Mutating a minibinder against limonene-1,2-epoxide hydrolase

A phenylalanine on a helical stretch of limonene-1,2-epoxide hydrolase, from Mycobacteriaceae, is the most distinctive residue of this site, with side chains from two helices and a loop of the starting 79-residue minibinder gathered around it. Every structure and outcome here comes from computation, and no affinity has been measured.

Target sequence: MTSSELDTTANARTVETFLYALQDEDYDTVDAQLADNVLYQNYGYTTMRGRQRIMKLFRRGQGRMGFEVKLHRVAAEGNAVFTERTDALIFGPLRLQFWVVGVFEVHAGRITLWRDYFDAFDFFVKAPLRGLAGIFVPSLRPSL

Starting binder sequence: SEEKIKEMLKKIFIKYLGVSNETVDKIFKDPEFIDLLKESGLSPKEVELLKKALRKMSEEEKIKVLKKFFKAIIEALKS

The two are predicted to dock like this:
Amino acid sequence: MTSSELDTTANARTVETFLYALQDEDYDTVDAQLADNVLYQNYGYTTMRGRQRIMKLFRRGQGRMGFEVKLHRVAAEGNAVFTERTDALIFGPLRLQFWVVGVFEVHAGRITLWRDYFDAFDFFVKAPLRGLAGIFVPSLRPSL
Amino acid sequence: SEEKIKEMLKKIFIKYLGVSNETVDKIFKDPEFIDLLKESGLSPKEVELLKKALRKMSEEEKIKVLKKFFKAIIEALKS
């Protein structure tokens, strides 16, 4: 295994550690994975720069908004890590579950970019409808 | 544009998620609504299960669920 392959593997592990730590609300580990100048984007909607600002957002969500993730694929090339995921945002009885693809960049073992791409109709219409159905009928609640 | 999305979602869900059994029956006969449920991933059996559950719930119970849903949606859009 080459040095480049070891770096690529480590970058994928950094992103996996970050996502699972966020799921577990382990914000110390989440914080440790982010570069000071990290850029967090929801493509076409929001951009936020800075580890402190992003961590303030995440900590504010603690106990109010849950996050769960299922990684379908993770592929790394150079500093880039691509993830195909199903994410769930959890607000009490409401579970908003949607498919998303993200690109990350990792430099010196820390995430410098997290950019998510999701379908607007799926996120703003279909996922809320599935979430509402799951409140009315518990067996229809989306799950990972 | 966040506020516009919130208002559009409210109108869509209020329009399609009426609380009376007559409204439930009407909505589940609307082919556009059925297509939306199918596109959202519900099987025909799951659509029927949802219809039956909504018909069994009182209007008060349905309103409580819709209030929880809209509160959660507003929280989600703020984040």
């Amino acid at each position: 295994m080459t040095s480049s392959e070891l770096d690529t593997t480590a970058n994928a592990r950094t992103v996996e550690t970050f996502l699972y730590a966020l799921q577990d609300e382990d914000y110390d580990t989440v914080d440790a994975q982010l570069a000071d100048n990290v850029l967090y984007q929801n493509y076409g909607y929001t951009t936020m720069r800075g580890r402190q600002r992003i961590m303030k957002l995440f900590r504010r969500g603690q106990g109010r908004m849950g996050f769960e993730v299922k990684l379908h694929r993770v592929a790394a090339e150079g500093n880039a890590v691509f993830t195909e995921r199903t994410d769930a945002l959890i607000f009490g009885p409401l579970r908003l579950q949607f498919w998303v693809v993200g690109v990350f960049e990792v430099h010196a073992g820390r995430i410098t970019l997290w950019r998510d791409y999701f379908d607007a109709f799926d996120f703003f219409v279909k996922a809320p409808l599935r979430g509402l159905a799951g409140i009315f009928v518990p067996s229809l609640r989306p799950s990972l | 544009s966040e506020e516009k999305i919130k208002e559009m979602l409210k109108k869509i869900f209020i329009k399609y998620l009426g609380v009376s059994n007559e409204t439930v029956d009407k909505i589940f006969k609307d082919p556009e609504f059925i297509d939306l449920l199918k596109e959202s991933g519900l099987s025909p059996k799951e659509v029927e299960l949802l219809k039956k559950a909504l018909r069994k719930m009182s209007e008060e119970e349905k309103i409580k669920v819709l209030k929880k849903f809209f509160k959660a949606i507003i929280e989600a859009l703020k984040s």

That phenylalanine is the target's F136. It belongs to a largely hydrophobic helical surface running from F121 to L140, beside strands that present L89, F91, L94 and L96. The binder meets the site mainly with helices 3, 4 and 5. Each candidate carries two binder mutations and is compared with the baseline, the best design up to that point.

As a variant of the starting baseline, L36->G with L37->Q is predicted to be a much weaker binder. Both leucines sit in helix 3 and rest on the target's L129, with L36 also reaching F121. The candidate has no reliable bound pose. Glycine removes a side chain and glutamine adds polarity, so the pair probably strips this hydrophobic patch of its cover.

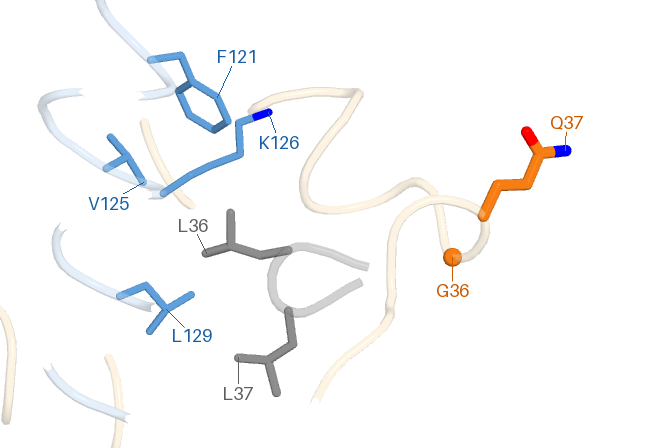
L36->G and L37->Q are laid onto the earlier design's pose, with old side chains gray, new ones orange and target F121, V125, K126 and L129 blue. The close-ups each come from a single predicted structure, whose polar contacts are dashed; the text goes by what most predictions agree on, which may be fewer bonds.

Against the baseline, L36->E with E39->R likely loses heavily on predicted binding. Again the binder finds no dependable placement. Its E39, also in helix 3, only grazes target F121 and K126. Glutamate at 36 would put a charge against nonpolar side chains, and arginine at 39 would bring a positive charge near the target's lysine. Either could contribute.

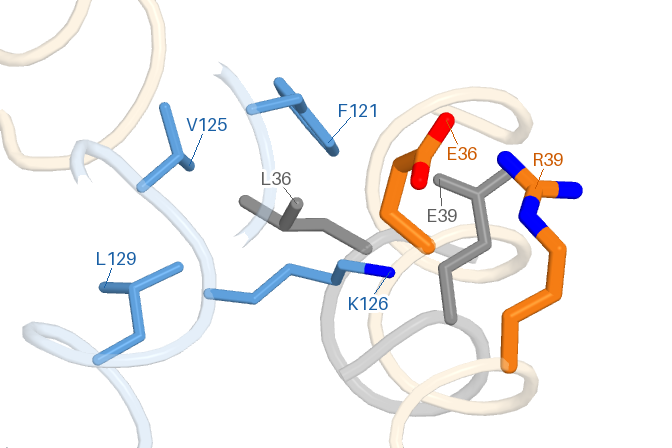
L36->E and E39->R are shown with target F121, V125, K126 and L129.

Modeled next is K38->L with I73->L, which appears to enhance binding. Position 38 in helix 3 has no lasting target contact with either side chain. In helix 5, I73 lies against target L94 and P128, whereas L73 only brushes L94. Binder I5 also leaves target F124, and binder F13 leaves target L132. These contacts do not explain the gain, although leucine generally suits a helix better than isoleucine does. Both mutations enter the baseline.

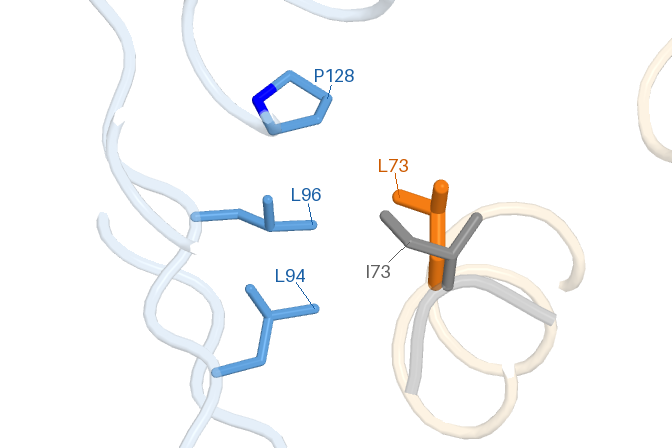
I73->L is shown with target L94, L96 and P128.

Relative to the new baseline, V65->M with F69->Y seems to disfavor complex formation in the model. Both positions are in helix 5. The binder's methionine keeps valine's contacts with target I135 and F136. Tyrosine keeps phenylalanine's with target L94, P128, L132 and I135, and adds a hydrogen bond to the P128 backbone, while binder K62 loses target F136. One reading is that the bond does not repay the cost of fitting a hydroxyl into a nonpolar pocket, though the longer methionine may share the blame.

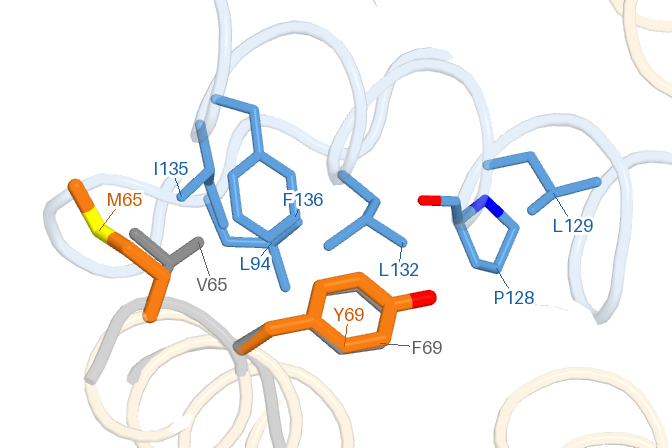
F69->Y and V65->M are shown with target L94, P128, L129, L132, I135 and F136.

If L36->I with L50->W is tested, it should come out far behind the baseline. There, binder L36 covers target F121, V125 and L129, and L50 in helix 4 sits against target A133 and F136. The candidate yields no trustworthy pose. Tryptophan may be too large to lie over that alanine, and isoleucine, though as hydrophobic as leucine, branches closer to the backbone and may fit differently.

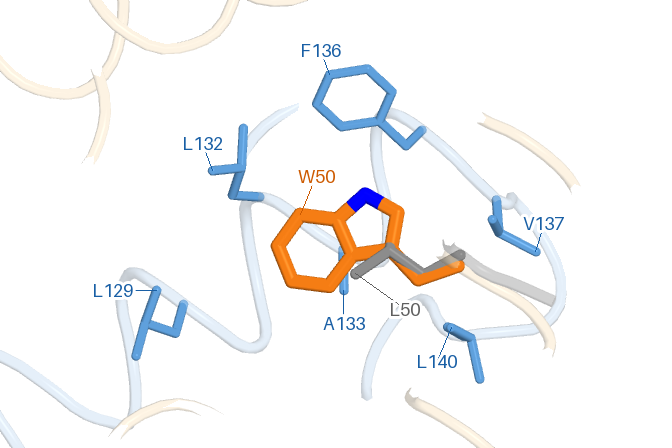
L50->W is shown with target L129, L132, A133, F136, V137 and L140.

As a variant of the baseline, E39->F with L73->V is expected to bind much more weakly. Phenylalanine at 39 gives up glutamate's light touch on target K126 and finds no regular partner. Valine at 73 skims target L94 much as leucine does. The clearer change is at binder L36, which loses target F121 and V125, suggesting that helix 3 sits less well.

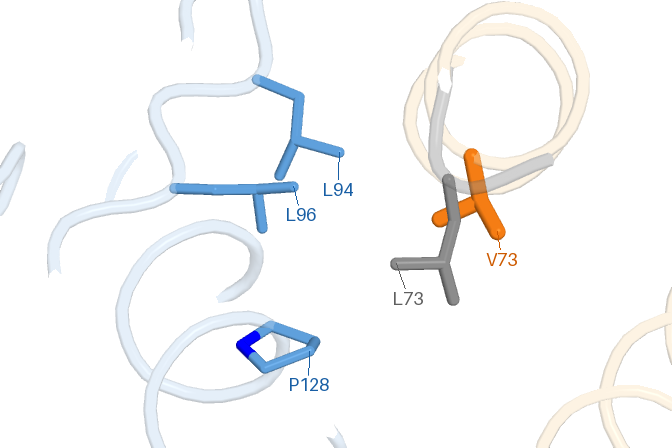
L73->V is shown with target L94, L96 and P128.

Against the baseline, A72->G with S79->L likely wins on predicted binding. Serine at the binder's C-terminus hardly reaches the target's M65 and F91, but leucine settles against both. Glycine at 72 in helix 5 loosens alanine's contact with target F91 and L94, and binder K68 gains target P93. The added hydrophobic cover at the tip is a plausible cause, although its effect cannot be separated from the glycine's. Both mutations are carried forward.

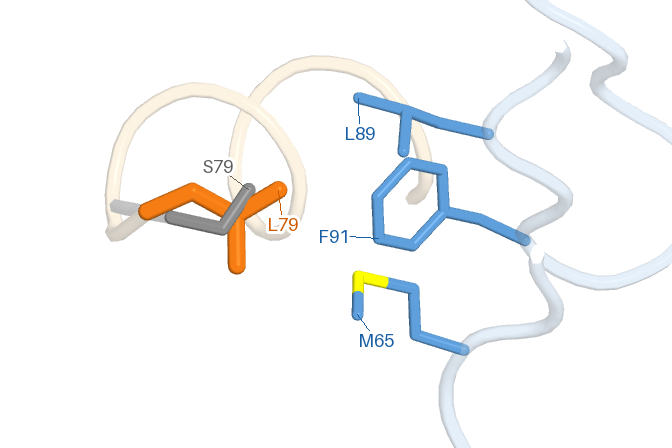
S79->L is shown with target M65, L89 and F91.

The model for K62->R with V65->T points to impaired binding. In helix 5, lysine lies against target F136, while arginine only glances off it. Threonine retains valine's contacts with target I135 and F136, and binder L79 picks up target L89. The thinner contact at 62 may matter, but the contacts give no firm explanation.

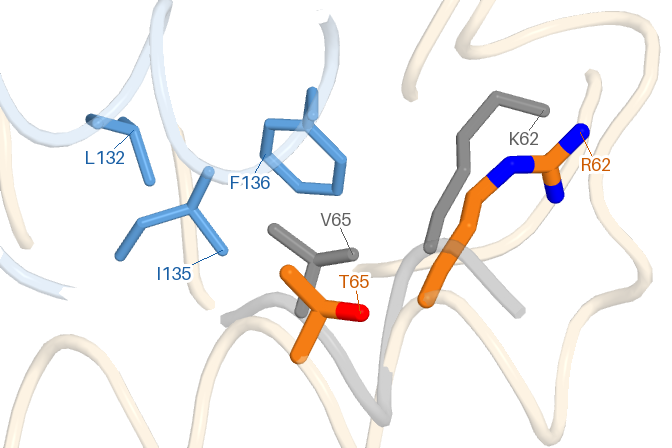
V65->T and K62->R are shown with target L132, I135 and F136.

Relative to the baseline, L50->F with A76->G is computed to disfavor the complex strongly. Phenylalanine keeps target A133 and F136 and adds L132, while glycine in helix 5 all but surrenders alanine's contact with target F91. Binder F13, L73 and L77 gain target L129, L96 and F124, respectively, to no net benefit. As with tryptophan, a ring at 50 may crowd the interface, and a second glycine near G72 may also loosen the helix.

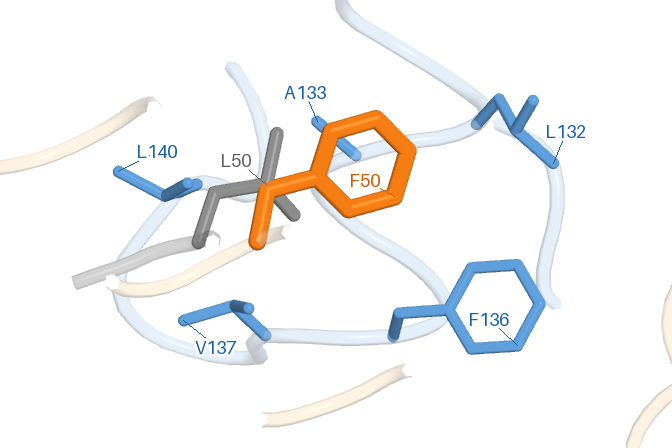
L50->F is shown with target L132, A133, F136, V137 and L140.

If L54->A with F69->H is tested, it should finish well behind the baseline. Alanine in helix 4 is too short to keep leucine's contact with target F136. Histidine holds target L94 and I135 and gains P93, but lets go of P128 and L132. Helix 5 makes new contacts, including L77 with target F123 and F124, while binder E75 loses its salt bridge to target R64. Both mutations reduce hydrophobic bulk at the center of the site, a likely source of the loss.

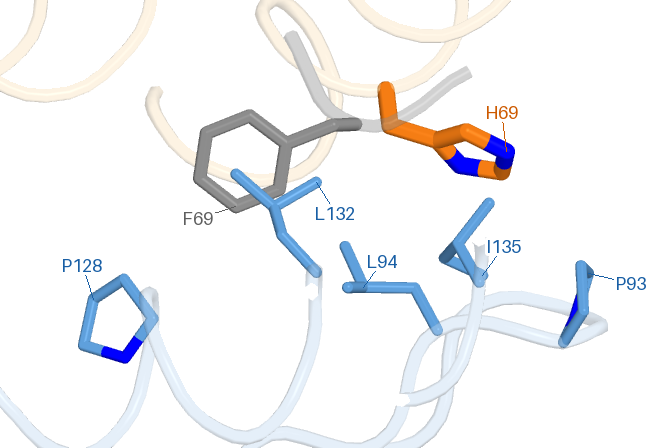
F69->H is shown with target P93, L94, P128, L132 and I135.

As a variant of the baseline, F69->L with A76->M is modeled as a far weaker binder. Leucine reaches target L94 and L132 but misses P128 and I135. Methionine extends from target F91 to L89, L96 and F123, yet binder L49, K62 and K68 lose target V137, F136 and P93, respectively. Leucine probably underfills the pocket, and the longer side chain at 76 may shift the helix.

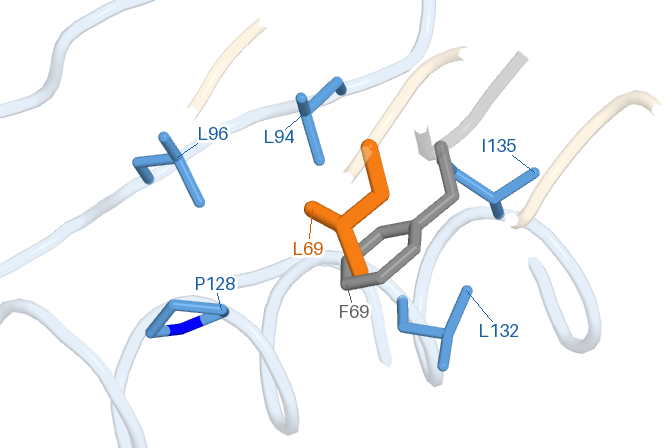
F69->L is shown with target L94, L96, P128, L132 and I135.

Against the baseline, L36->R with A53->G likely loses by a wide margin on predicted binding. Arginine abandons target F121, V125 and L129, and binder S40 loses both target K126 and its backbone hydrogen bond to R130. Position 53 in helix 4 only skirts target V137, before and after. Binder I12, F13 and Y16 make new contacts, which suggests a shifted pose, perhaps because a charged side chain cannot occupy leucine's hydrophobic seat.

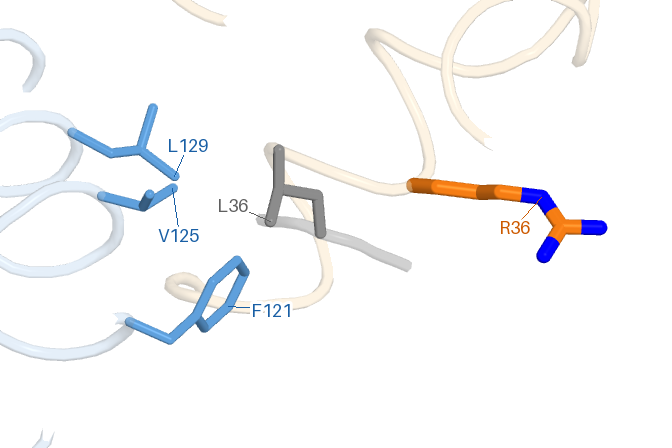
L36->R is shown with target F121, V125 and L129.

Modeled here is E46->M with L66->M, and it appears to impair binding. Position 46 in helix 4 still touches target L140, and position 66 in helix 5 still touches target L132 and F136. Binder L73 gains target L96, while binder L49 loses target V137. Methionine's flexibility may carry a cost, but such similar contacts leave the result unexplained.

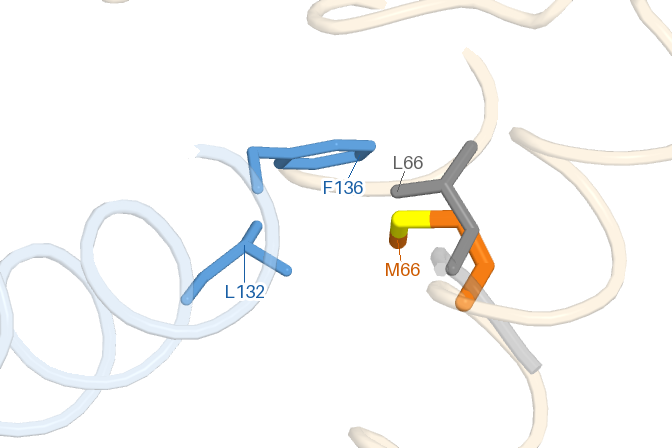
L66->M is shown with target L132 and F136.

Relative to the baseline, E39->T with F69->W seems, by prediction, to disfavor complex formation sharply. Tryptophan keeps phenylalanine's partners and, like tyrosine, hydrogen bonds to the backbone of target P128. Threonine loses the faint contact with target K126. Binder L36 comes off target F121 and L129, and the backbone bond from binder S40 to target R130 disappears. The larger ring may push helix 3 away, though L36 also loses contacts in the E39->F candidate, so replacing the glutamate could be responsible.

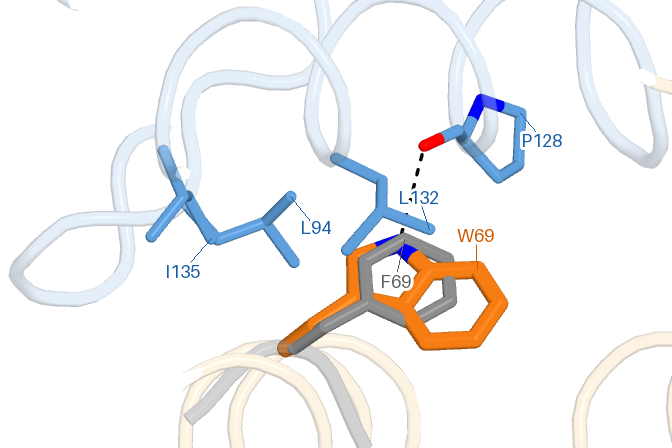
F69->W is shown with target L94, P128, L132 and I135.

If K10->E with L54->I is tested, it should come out ahead of the baseline. Position 10 in helix 1 stays clear of the target, and isoleucine at 54 keeps leucine's contact with target F136. Binder K62 loses that ring, and binder E75 loses its salt bridge to target R64. Isoleucine may fit the ring better, or the charge reversal may help indirectly, but the contacts do not settle it. Both mutations join the baseline.

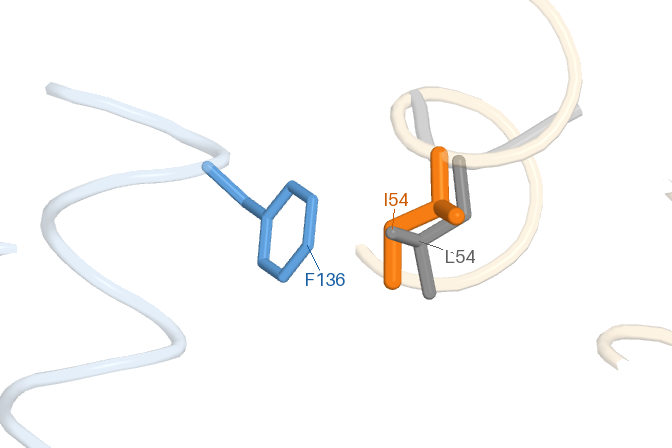
L54->I is shown with target F136.

As a variant of this baseline, V65->N with I74->L is predicted to bind about equally well. Asparagine keeps valine's contacts with target I135 and F136, and position 74 in helix 5 remains off the interface. Binder L66 gains target F136 as binder L50 loses it. The salt bridge from binder E75 to target R64 returns, but binder K78 brings a like charge close to that arginine. These changes may cancel, and the baseline stays.

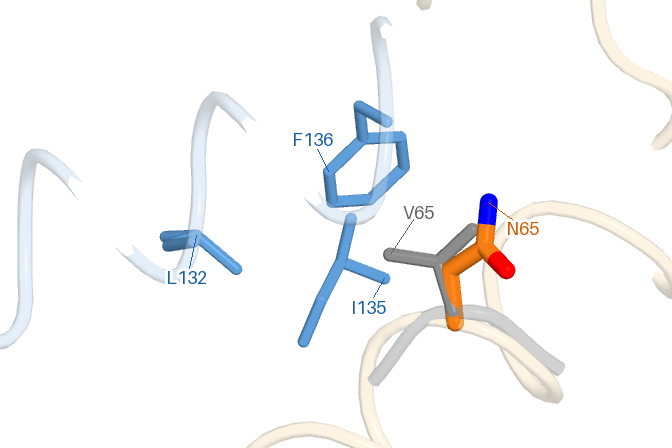
V65->N is shown with target L132, I135 and F136.

Against the baseline, K52->Q with V65->N likely ties on predicted binding. Position 52 in helix 4 makes no sustained target contact either way. Asparagine again lies on target I135 and F136, with the same exchanges around F136 and R64. Two ties with different partner mutations suggest that position 65 tolerates this polar side chain. Neither mutation is kept.

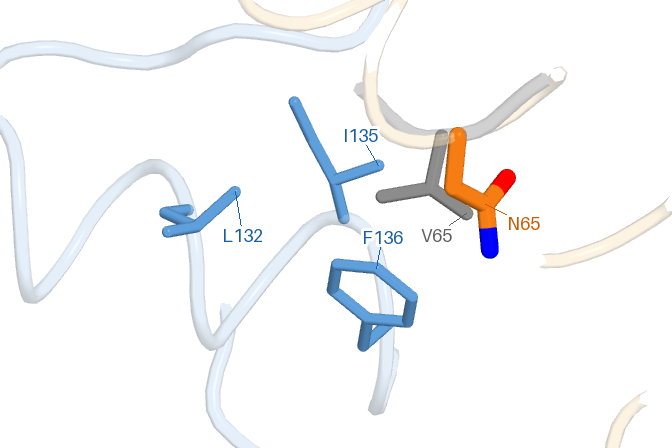
V65->N, from the candidate with K52->Q, is shown with target L132, I135 and F136.

The best design overall carries K10->E, K38->L, L54->I, A72->G, I73->L and S79->L. It is predicted to bind far better than the start, with a confidently modeled interface.

Final binder sequence: SEEKIKEMLEKIFIKYLGVSNETVDKIFKDPEFIDLLLESGLSPKEVELLKKAIRKMSEEEKIKVLKKFFKGLIEALKL

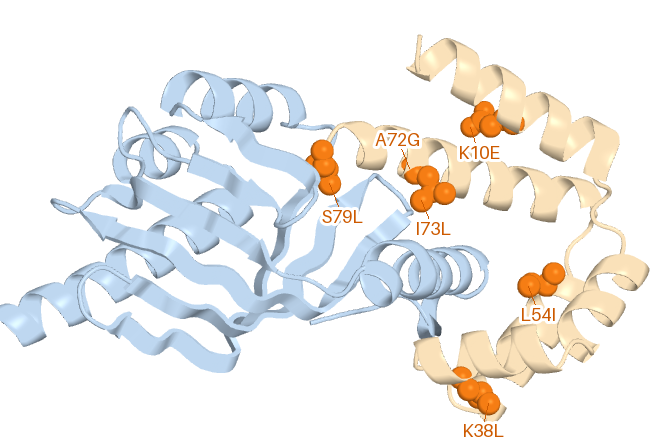
The whole final complex shows the target in pale blue, the binder in pale orange and side chains that differ from the start as orange spheres.

What the predictions favor is hydrophobic cover of the right size, with the caution that paired mutations leave each position's role an inference. They favor leucine at binder position 36 over target F121, V125 and L129, with binder S40 nearby holding its backbone bond to target R130. At binder position 69 they favor phenylalanine, spanning target L94, P128, L132 and I135. Around target F136 they favor aliphatic side chains, namely the binder's L50 and I54 alongside M57, with valine or asparagine at 65. Along the target's strands they favor leucine at binder position 73, a small alanine at 76 against F91, and leucine at 79, which in the final design reaches the target's M65 and L89.

The predictions argue against charge or glycine at binder position 36, where even the isoleucine candidate fares badly. They also discourage aromatic rings at 50, alanine at 54, and smaller, larger or more polar substitutes for F69. Binder E39 is best left alone despite its slight contact, since every candidate replacing it falls far behind. An extra hydrogen bond or a wider spread of contacts is not enough for predicted improvement on this target, particularly when the existing hydrophobic fit is disturbed.